# Shaping a minibinder to the surface of YceI

The surface this binder covers combines exposed hydrophobic side chains on strands and loops with charged groups on a strand and a nearby helix. It belongs to the polyisoprenoid-binding protein YceI from Actinokineospora.

Target: MTAGVTPVAIELPESARYRLVPTRCSARFTVTKLGLFRVSGEFTVSSGAVSVADGVARVHAELDAASFRTAMSQRDKDIKSAKFLDVAVFPTLSYDGELVGDRIEGTLRVRDRLVPTDLALTVVHFGPDRVDATATARIDRFEAGLTKAKGIVGQFVDIALTVTLVRSEGERT

Starting binder, 74 residues: EDLVVAYLFIMIKNGNASPEVMEIFKERFKEVLSEMSKDERKELLSDFKKLKKKRGGNSGFISSLYNVIKEFVQ

Structure prediction before any mutation:
């Protein structure tokens, strides 16, 4: 019996669990000012998992809200304040989604708001015990309550993710 | 409304704006600048300085906006 599967497609086992390796993950974002000038920053990925059951993969990930940083510390303080992210009350941004083809369809929780967020997925390495991937998304920051500098800073945020997943071992299976 | 400032900037940059539209843009631009922090205005000033330098300083539009931002940085 020969199987002719050659693209690096995501061929998940019937049942598995993967864990994100936070030190090998990055979450970067970019917006523009006046359509011309880029503002970039990042969050630290604090945890995450992919659970596969009956061939259906579900994704959960968390970002440390207090890790928000850009090139300007005063902007970072303002965005983390009660006016926007309110990190003292909402220490985590969380994502829940489901793999559908080469996309993950899901939602991002920012503070007390749910923002529809689909990830376009590119698998860089797919092995039995480790997956390396990148993903991109575009979100509406106004839906997230991040309304700073309307009229100069664009409404949409481009997100670039780099992740490493390792398969969680069962006891002795 | 806030998107109006960004939209008008693009129209003026493309060279189709009358003096009246340019004045409306500058007034709304000043309103947005007054709501920004001092550090944010300095960052924007630096952005425009680089744009002005890249163009060789020949764009009166870009120079005019740079001067508006500079007044707000004080």
């Amino acid at each position: 019996m020969t199987a002719g599967v050659t693209p690096v497609a995501i061929e998940l086992p019937e049942s598995a669990r993967y864990r994100l390796v936070p030190t090998r993950c990055s979450a970067r974002f970019t917006v523009t000012k006046l359509g011309l000038f880029r503002v970039s920053g990042e969050f630290t990925v604090s945890s995450g998992a992919v659970s596969v059951a009956d061939g259906v993969a579900r994704v959960h990930a968390e970002l440390d809200a207090a890790s928000f940083r850009t090139a300007m510390s005063q902007r970072d303080k303002d965005i983390k304040s009660a006016k926007f992210l309110d990190v003292a009350v909402f220490p985590t941004l969380s994502y829940d989604g489901e793999l559908v083809g080469d996309r993950i369809e899901g939602t991002l929780r920012v503070r007390d708001r749910l923002v529809p967020t689909d990830l376009a997925l590119t698998v860089v390495h797919f092995g039995p015990d480790r997956v390396d991937a990148t993903a991109t998304a575009r979100i509406d920051r106004f839906e997230a309550g991040l309304t700073k500098a309307k009229g100069i800073v664009g409404q949409f945020v481009d997100i670039a993710l780099t992740v490493t997943l390792v398969r969680s071992e069962g006891e002795r299976t | 409304e806030d998107l109006v400032v960004a939209y008008l900037f693009i129209m003026i940059k493309n060279g189709n704006a009358s003096p009246e539209v340019m004045e409306i843009f500058k007034e709304r631009f000043k309103e947005v600048l007054s709501e920004m922090s001092k550090d944010e205005r300095k960052e924007l000033l630096s952005d425009f300085k680089k744009l002005k330098k890249k163009r060789g300083g020949n764009s009166g539009f870009i120079s005019s906006l740079y001067n508006v931002i500079k007044e707000f940085v004080q």

All structures and effects here come from a prediction model, and real binding may differ. Changes always refer to the binder; the residues they contact are the target's.

## Helix 3 and its surroundings

Problem: Binder Ala6 grazes target Leu34 and Gly151, Glu43 forms salt bridges with Lys33 and Arg75 and touches Met72, and Phe48 lies on Leu34 and Phe37. What do p.Ala6Gln, p.Glu43Arg and p.Phe48Ile do?

Solution: They are predicted to impair binding, and no reliable complex emerges. Arginine facing two positive groups is a plausible, unisolated cause.

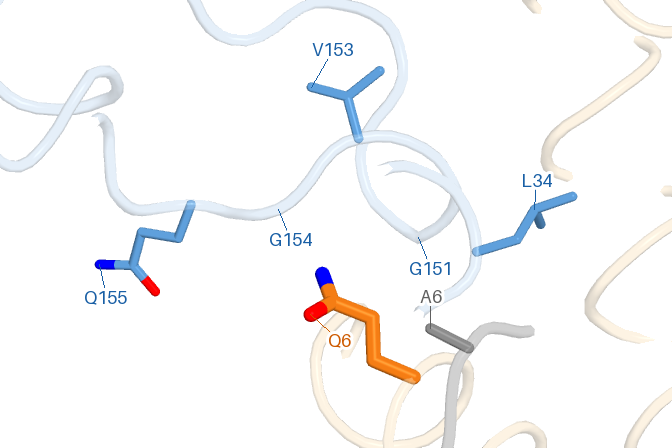
Change p.Ala6Gln near target Leu34 and Gly151, with the old side chain gray, the new orange and the target blue. In every panel, a dashed line is a polar contact in that particular model; some don't hold up in repeat predictions, and the text doesn't count them.

Problem: Asp2 rests on target Lys150 and Gly151. What if p.Asp2Leu accompanies p.Glu43Asp, which keeps the bridging residue's charge?

Solution: Expect a weaker binder, again of uncertain placement. Aspartate may be too short to bridge both partners, though Leu2 could contribute.

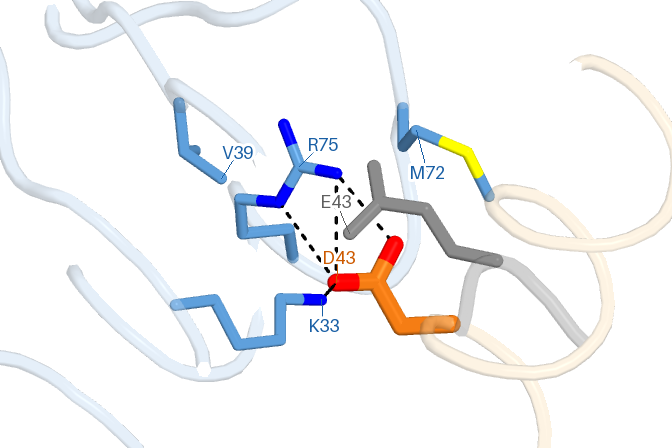
Change p.Glu43Asp near target Lys33, Met72 and Arg75.

Problem: Binder Ser34 has no steady contact, while Glu40 touches target Met72 and pairs with Lys148. How do p.Ser34Arg and p.Glu40Tyr fare?

Solution: This variant is predicted to improve binding and becomes the current lead. Tyr40 lies against Met72 and Arg75 and hydrogen-bonds to Asp78, while binder Ile10 reaches target Gly35. Arg34 makes no lasting contact, so the hydroxyl-tipped ring is the likelier contributor.

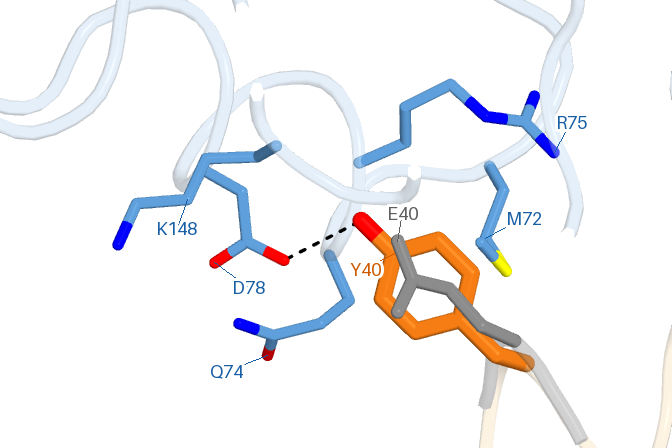
Change p.Glu40Tyr among target Met72, Arg75, Asp78 and Lys148.

Problem: Val5 brushes target Leu34 and Gly151, Leu8 has no steady partner, and Asp39 rests on Gln74. What follows from p.Val5Pro, p.Leu8Asn and p.Asp39Pro?

Solution: Predicted binding hardly moves, and the lead stays. Pro39 keeps Gln74, Pro5 loses contact, Asn8 skims Leu34, and binder Phe9 leaves Leu36. These positions may contribute little in this arrangement.

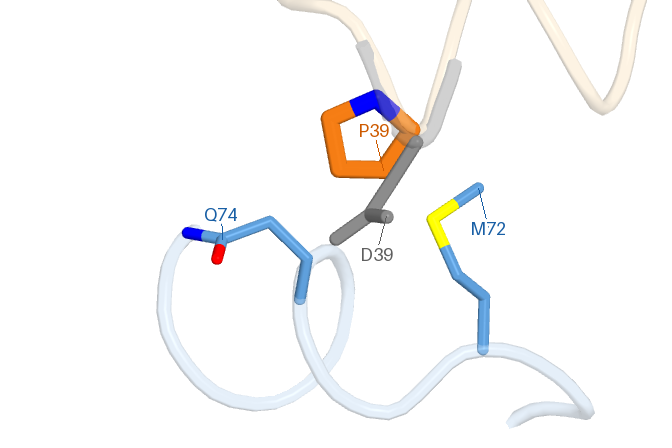
Change p.Asp39Pro beside target Met72 and Gln74.

Problem: Glu43 still bridges target Lys33 and Arg75, and Phe48 covers Leu34 and Phe37. What about p.Glu43Asp with p.Phe48Tyr?

Solution: A much weaker binder is expected, with no trustworthy pose. Shortening the acid is again suspect, and a hydroxyl may sit poorly among hydrophobic neighbors.

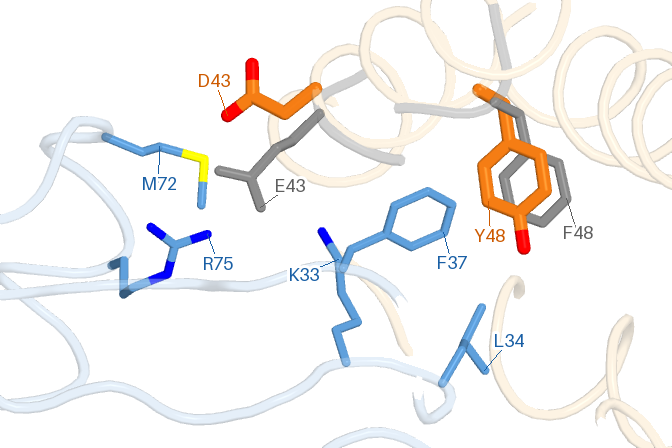
Changes p.Glu43Asp and p.Phe48Tyr, overlaid on the earlier pose, near target Lys33, Phe37 and Arg75.

Problem: Phe9 contacts target Leu36, Asp39 contacts Gln74, and Phe48 contacts Leu34 and Phe37. Where do p.Phe9Gln, p.Asp39Pro and p.Phe48Trp take us?

Solution: They are predicted to improve binding and are carried forward. Gln9 hydrogen-bonds to the Gly35 backbone, Pro39 keeps Gln74, and Trp48 spans Leu36 and Phe37. Binder Val5 and Leu8 now meet Leu34, and Ile12 meets Leu36, although Ile10 leaves Gly35 and Leu44 leaves Lys33. Helix 1 seems better seated, but no single change can claim the gain.

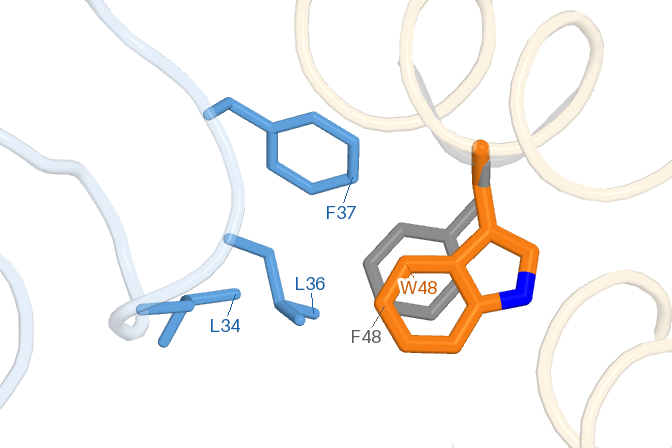
Change p.Phe48Trp beside target Leu34, Leu36 and Phe37.

## Along helices 1 and 3

Problem: Ile12 touches target Leu36; Glu23 and Ile69 have no steady partners. Do p.Ile12Tyr, p.Glu23Lys and p.Ile69Thr matter?

Solution: Binding is expected to stay similar, so none is kept. Tyr12 preserves the Leu36 contact, apparently substituting adequately, and the others remain off the interface.

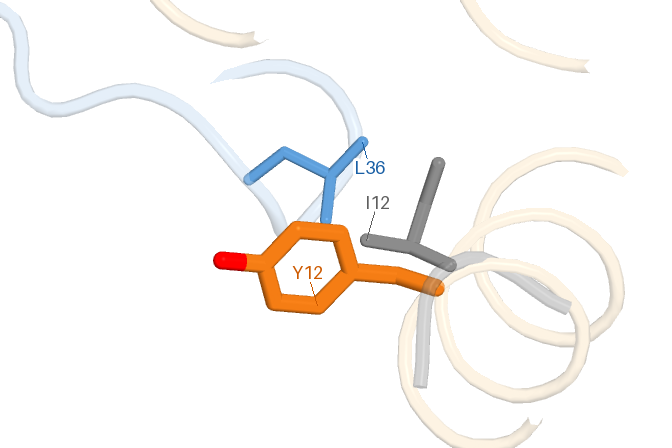
Change p.Ile12Tyr beside target Leu36.

Problem: Pro39 meets target Gln74, Glu43 holds Lys33 and Arg75, and Leu51 lies on Phe37. What happens with p.Pro39Lys, p.Glu43Leu and p.Leu51Arg?

Solution: The trio is predicted to impair binding severely, leaving the pose unresolved. Removing the acid and adding positive charges probably suits this basic patch poorly.

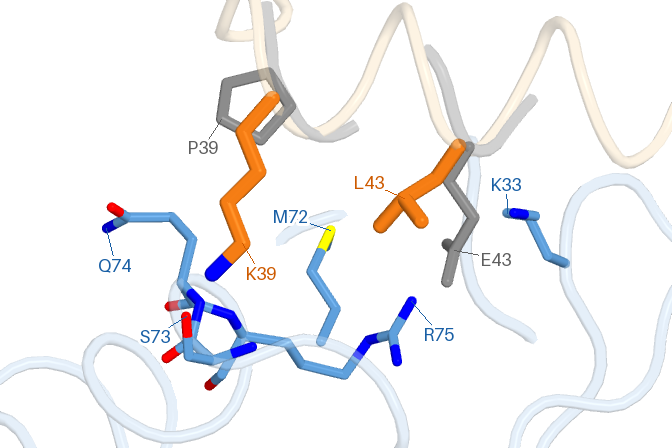
Changes p.Glu43Leu and p.Pro39Lys, overlaid on the earlier pose, near target Lys33, Gln74 and Arg75.

Problem: Val5 and Leu8 both touch target Leu34 in the current lead. How do p.Val5Pro and p.Leu8Asn behave here?

Solution: This time a weaker binder is expected. Pro5 disengages, Asn8 only grazes Leu34 and Gly35, and Gln9 loses its hydrogen bond, though binder Val4 picks up Leu34. The pair presumably costs more once helix 1 has these contacts to lose.

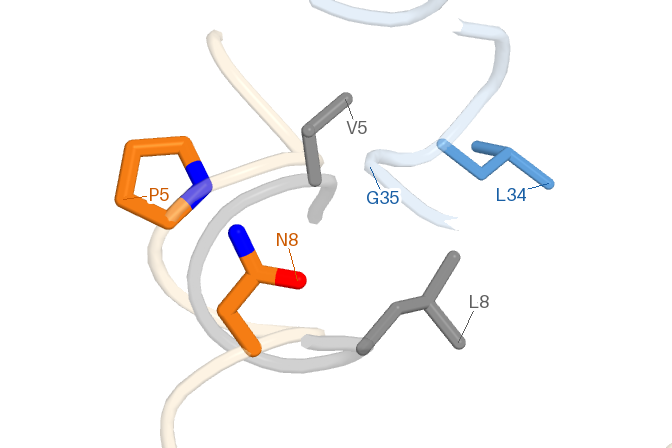
Changes p.Leu8Asn and p.Val5Pro near target Leu34 and Gly35, with the old binder overlaid on the new pose.

Problem: Leu8, Gln9 and Ile12 engage target Leu34, Gly35 and Leu36, respectively. What comes of p.Leu8Gly, p.Gln9Leu and p.Ile12Thr?

Solution: Together they are predicted to impair binding. All three positions lose steady contact, as does Val5. Smaller side chains likely cover too little, and leucine's side chain cannot hydrogen-bond.

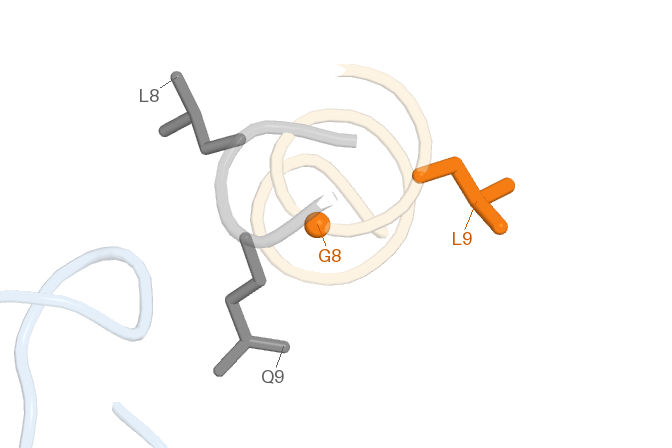
Changes p.Gln9Leu and p.Leu8Gly, with the old binder overlaid on the new pose and no target residue near enough to draw.

Problem: Besides Leu8 on target Leu34 and Ile12 on Leu36, Asp47 pairs with Lys33 and touches Phe37. What of p.Leu8Phe, p.Ile12Gln and p.Asp47Thr?

Solution: We expect a far weaker binder, which the model cannot place reliably. Threonine cannot form the salt bridge, though either helix 1 change may share responsibility.

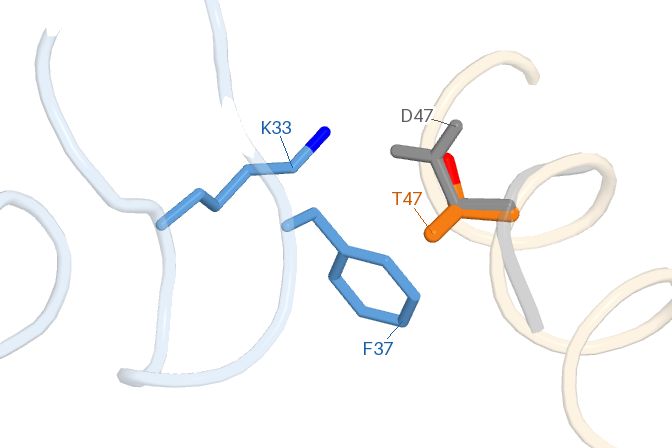
Change p.Asp47Thr, overlaid on the earlier pose, near target Lys33 and Phe37.

Problem: Leu8 rests on target Leu34, and Leu51 on Phe37. What is the effect of p.Leu8Phe with p.Leu51Ser?

Solution: It is predicted to impair binding greatly. Yet Phe8 reaches Leu34 and Leu36, and Ser51 still touches Phe37, so the contacts do not explain the drop. Serine may bury less surface, or phenylalanine may fit awkwardly.

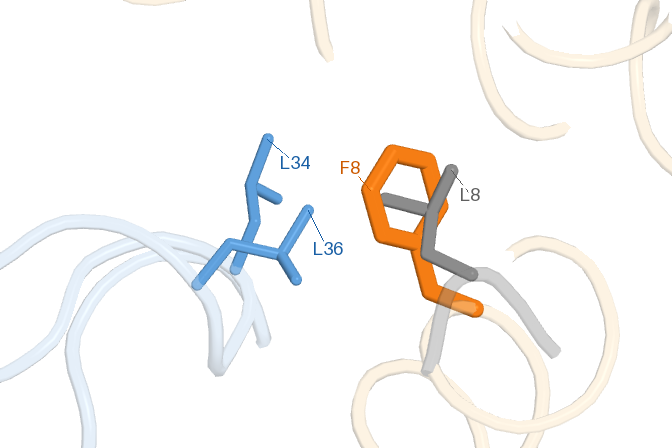
Change p.Leu8Phe beside target Leu34 and Leu36.

## Around the target's Leu34 and Gly151 loops

Problem: Val5 touches target Leu34, while binder Glu35 and Phe61 lack steady contacts. How do p.Val5Pro, p.Glu35Ser and p.Phe61Trp fare?

Solution: The variant is expected to be a stronger binder and takes the lead. Pro5 fits against Leu34 and Gly151, Ser35 brushes Ile152, and Trp61 stays off the interface. Proline may settle here when Leu8 is retained, though its companions could supply the gain.

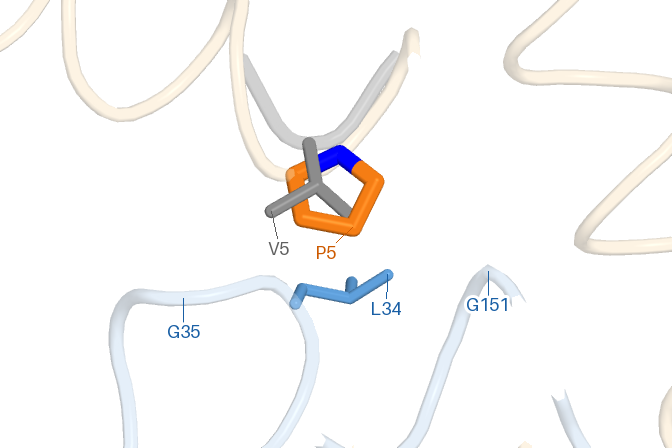
Change p.Val5Pro beside target Leu34, Gly35 and Gly151.

Problem: Leu8 now spans target Leu34 and Leu36, Met11 has no steady partner, and Ile12 touches Leu36. What do p.Leu8Asn, p.Met11Ile and p.Ile12Tyr bring?

Solution: They are predicted to impair binding. None holds a contact, Pro5 leaves Leu34, and Gln9 releases Gly35. Since tyrosine was tolerated earlier, suspicion falls on losing Leu8.

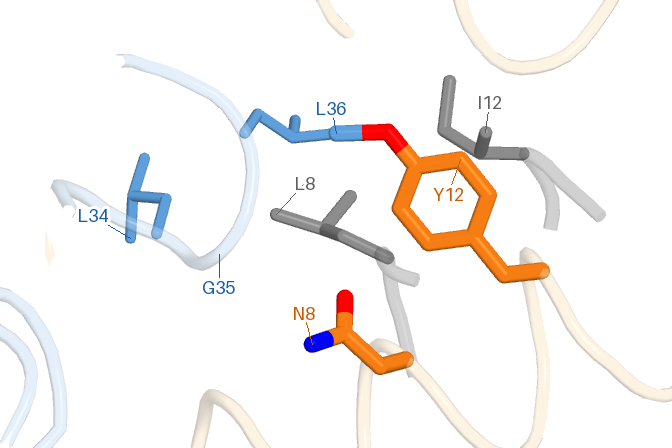
Changes p.Leu8Asn and p.Ile12Tyr near target Leu34, Gly35 and Leu36.

Problem: Ile12 meets target Leu36, Val32 meets Ile152, and binder Ser37 has no steady contact. What about p.Ile12Tyr, p.Val32Ile and p.Ser37Pro?

Solution: Little difference in binding is predicted, and the lead stands. Tyr12 and Ile32 keep the same partners and Pro37 gains none, suggesting that extra bulk here adds little.

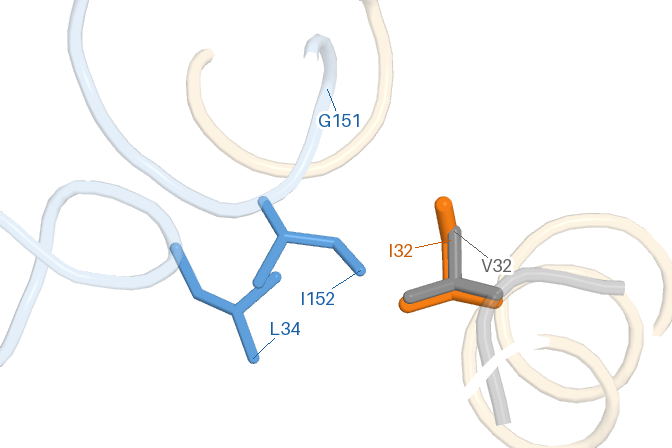
Change p.Val32Ile near target Leu34, Gly151 and Ile152.

Problem: With Leu8 on target Leu34 and Leu36 and Met11 outside the interface, what do p.Leu8Asn and p.Met11Ile do by themselves?

Solution: A weaker binder is expected. Asn8 hydrogen-bonds to the Leu34 backbone and touches Leu36, while Ile11 remains unengaged. That bond apparently cannot replace leucine's hydrophobic cover, although Ile11 might also affect the helix.

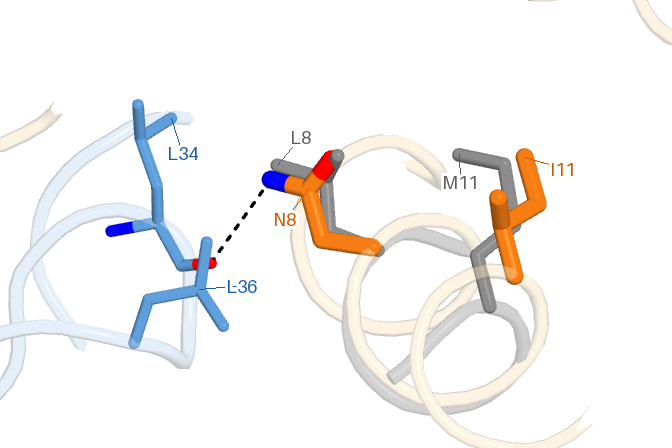
Changes p.Leu8Asn and p.Met11Ile near target Leu34 and Leu36.

Problem: Gln9 hydrogen-bonds to target Gly35, Phe29 grazes Leu34, and Leu44 lies on Leu34 and Phe37. What follows from p.Gln9Ser, p.Phe29Tyr and p.Leu44Met?

Solution: These are predicted to impair binding sharply. Ser9 loses Gly35, Tyr29 still only grazes Leu34, and Met44 adds Lys33 to its partners. Serine's short reach is a likely, unisolated cause.

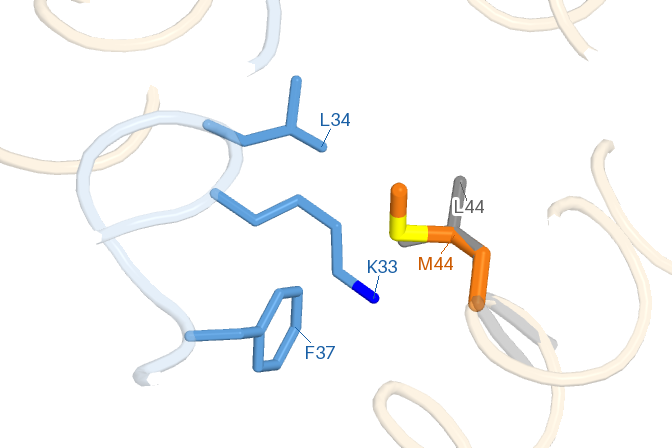
Change p.Leu44Met among target Lys33, Leu34 and Phe37.

Problem: Pro5 touches target Leu34 and Gly151; Tyr40 contacts Met72, Arg75 and Asp78; Trp48 covers Leu36 and Phe37. What if p.Pro5Val, p.Tyr40Glu and p.Trp48Phe restore the starting residues?

Solution: The result is expected to be a weaker binder. Val5 keeps only Leu34, Glu40 merely brushes Met72, and Phe48 keeps only Phe37. Pro39 gains Met72, but Glu43 loses it and Gln9 no longer presses against Gly35. The three rings probably matter collectively.

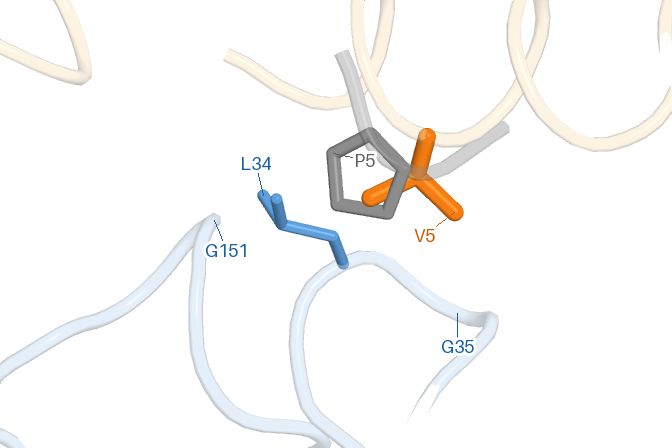
Change p.Pro5Val beside target Leu34, Gly35 and Gly151.

## The whole interface

The best design carries p.Val5Pro, p.Phe9Gln, p.Ser34Arg, p.Glu35Ser, p.Asp39Pro, p.Glu40Tyr, p.Phe48Trp and p.Phe61Trp. It is expected to be a far stronger binder than the start, with a confidently modelled interface.

Final binder: EDLVPAYLQIMIKNGNASPEVMEIFKERFKEVLRSMSKPYRKELLSDWKKLKKKRGGNSGWISSLYNVIKEFVQ

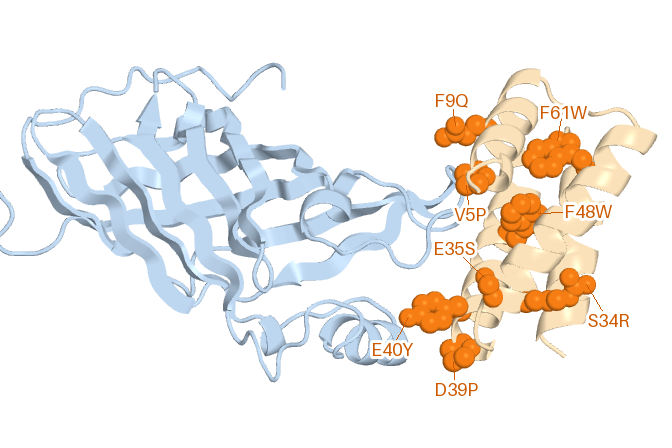
The final complex, target pale blue and binder pale orange, with side chains that differ from the start as orange spheres.

The predictions favor hydrophobic cover over target Leu34, Leu36 and Phe37, supplied by binder Pro5, Leu8, Ile12, Leu44, Trp48 and Leu51, with Gln9 reaching the Gly35 backbone. Position 12 can also accept tyrosine. Binder Val32 and Met36 cover target Ile152, and Pro39 meets Gln74.

On the charged side, they favor Glu43 between target Lys33 and Arg75, Asp47 beside Lys33, and Tyr40 lying on Met72 while hydrogen-bonding to Asp78. Although changes always came in groups, the predictions argue against shortening, neutralizing or reversing the acid at 43, removing the acid at 47, replacing Leu8 or Gln9 once helix 1 is seated, and putting polar or charged side chains at 51.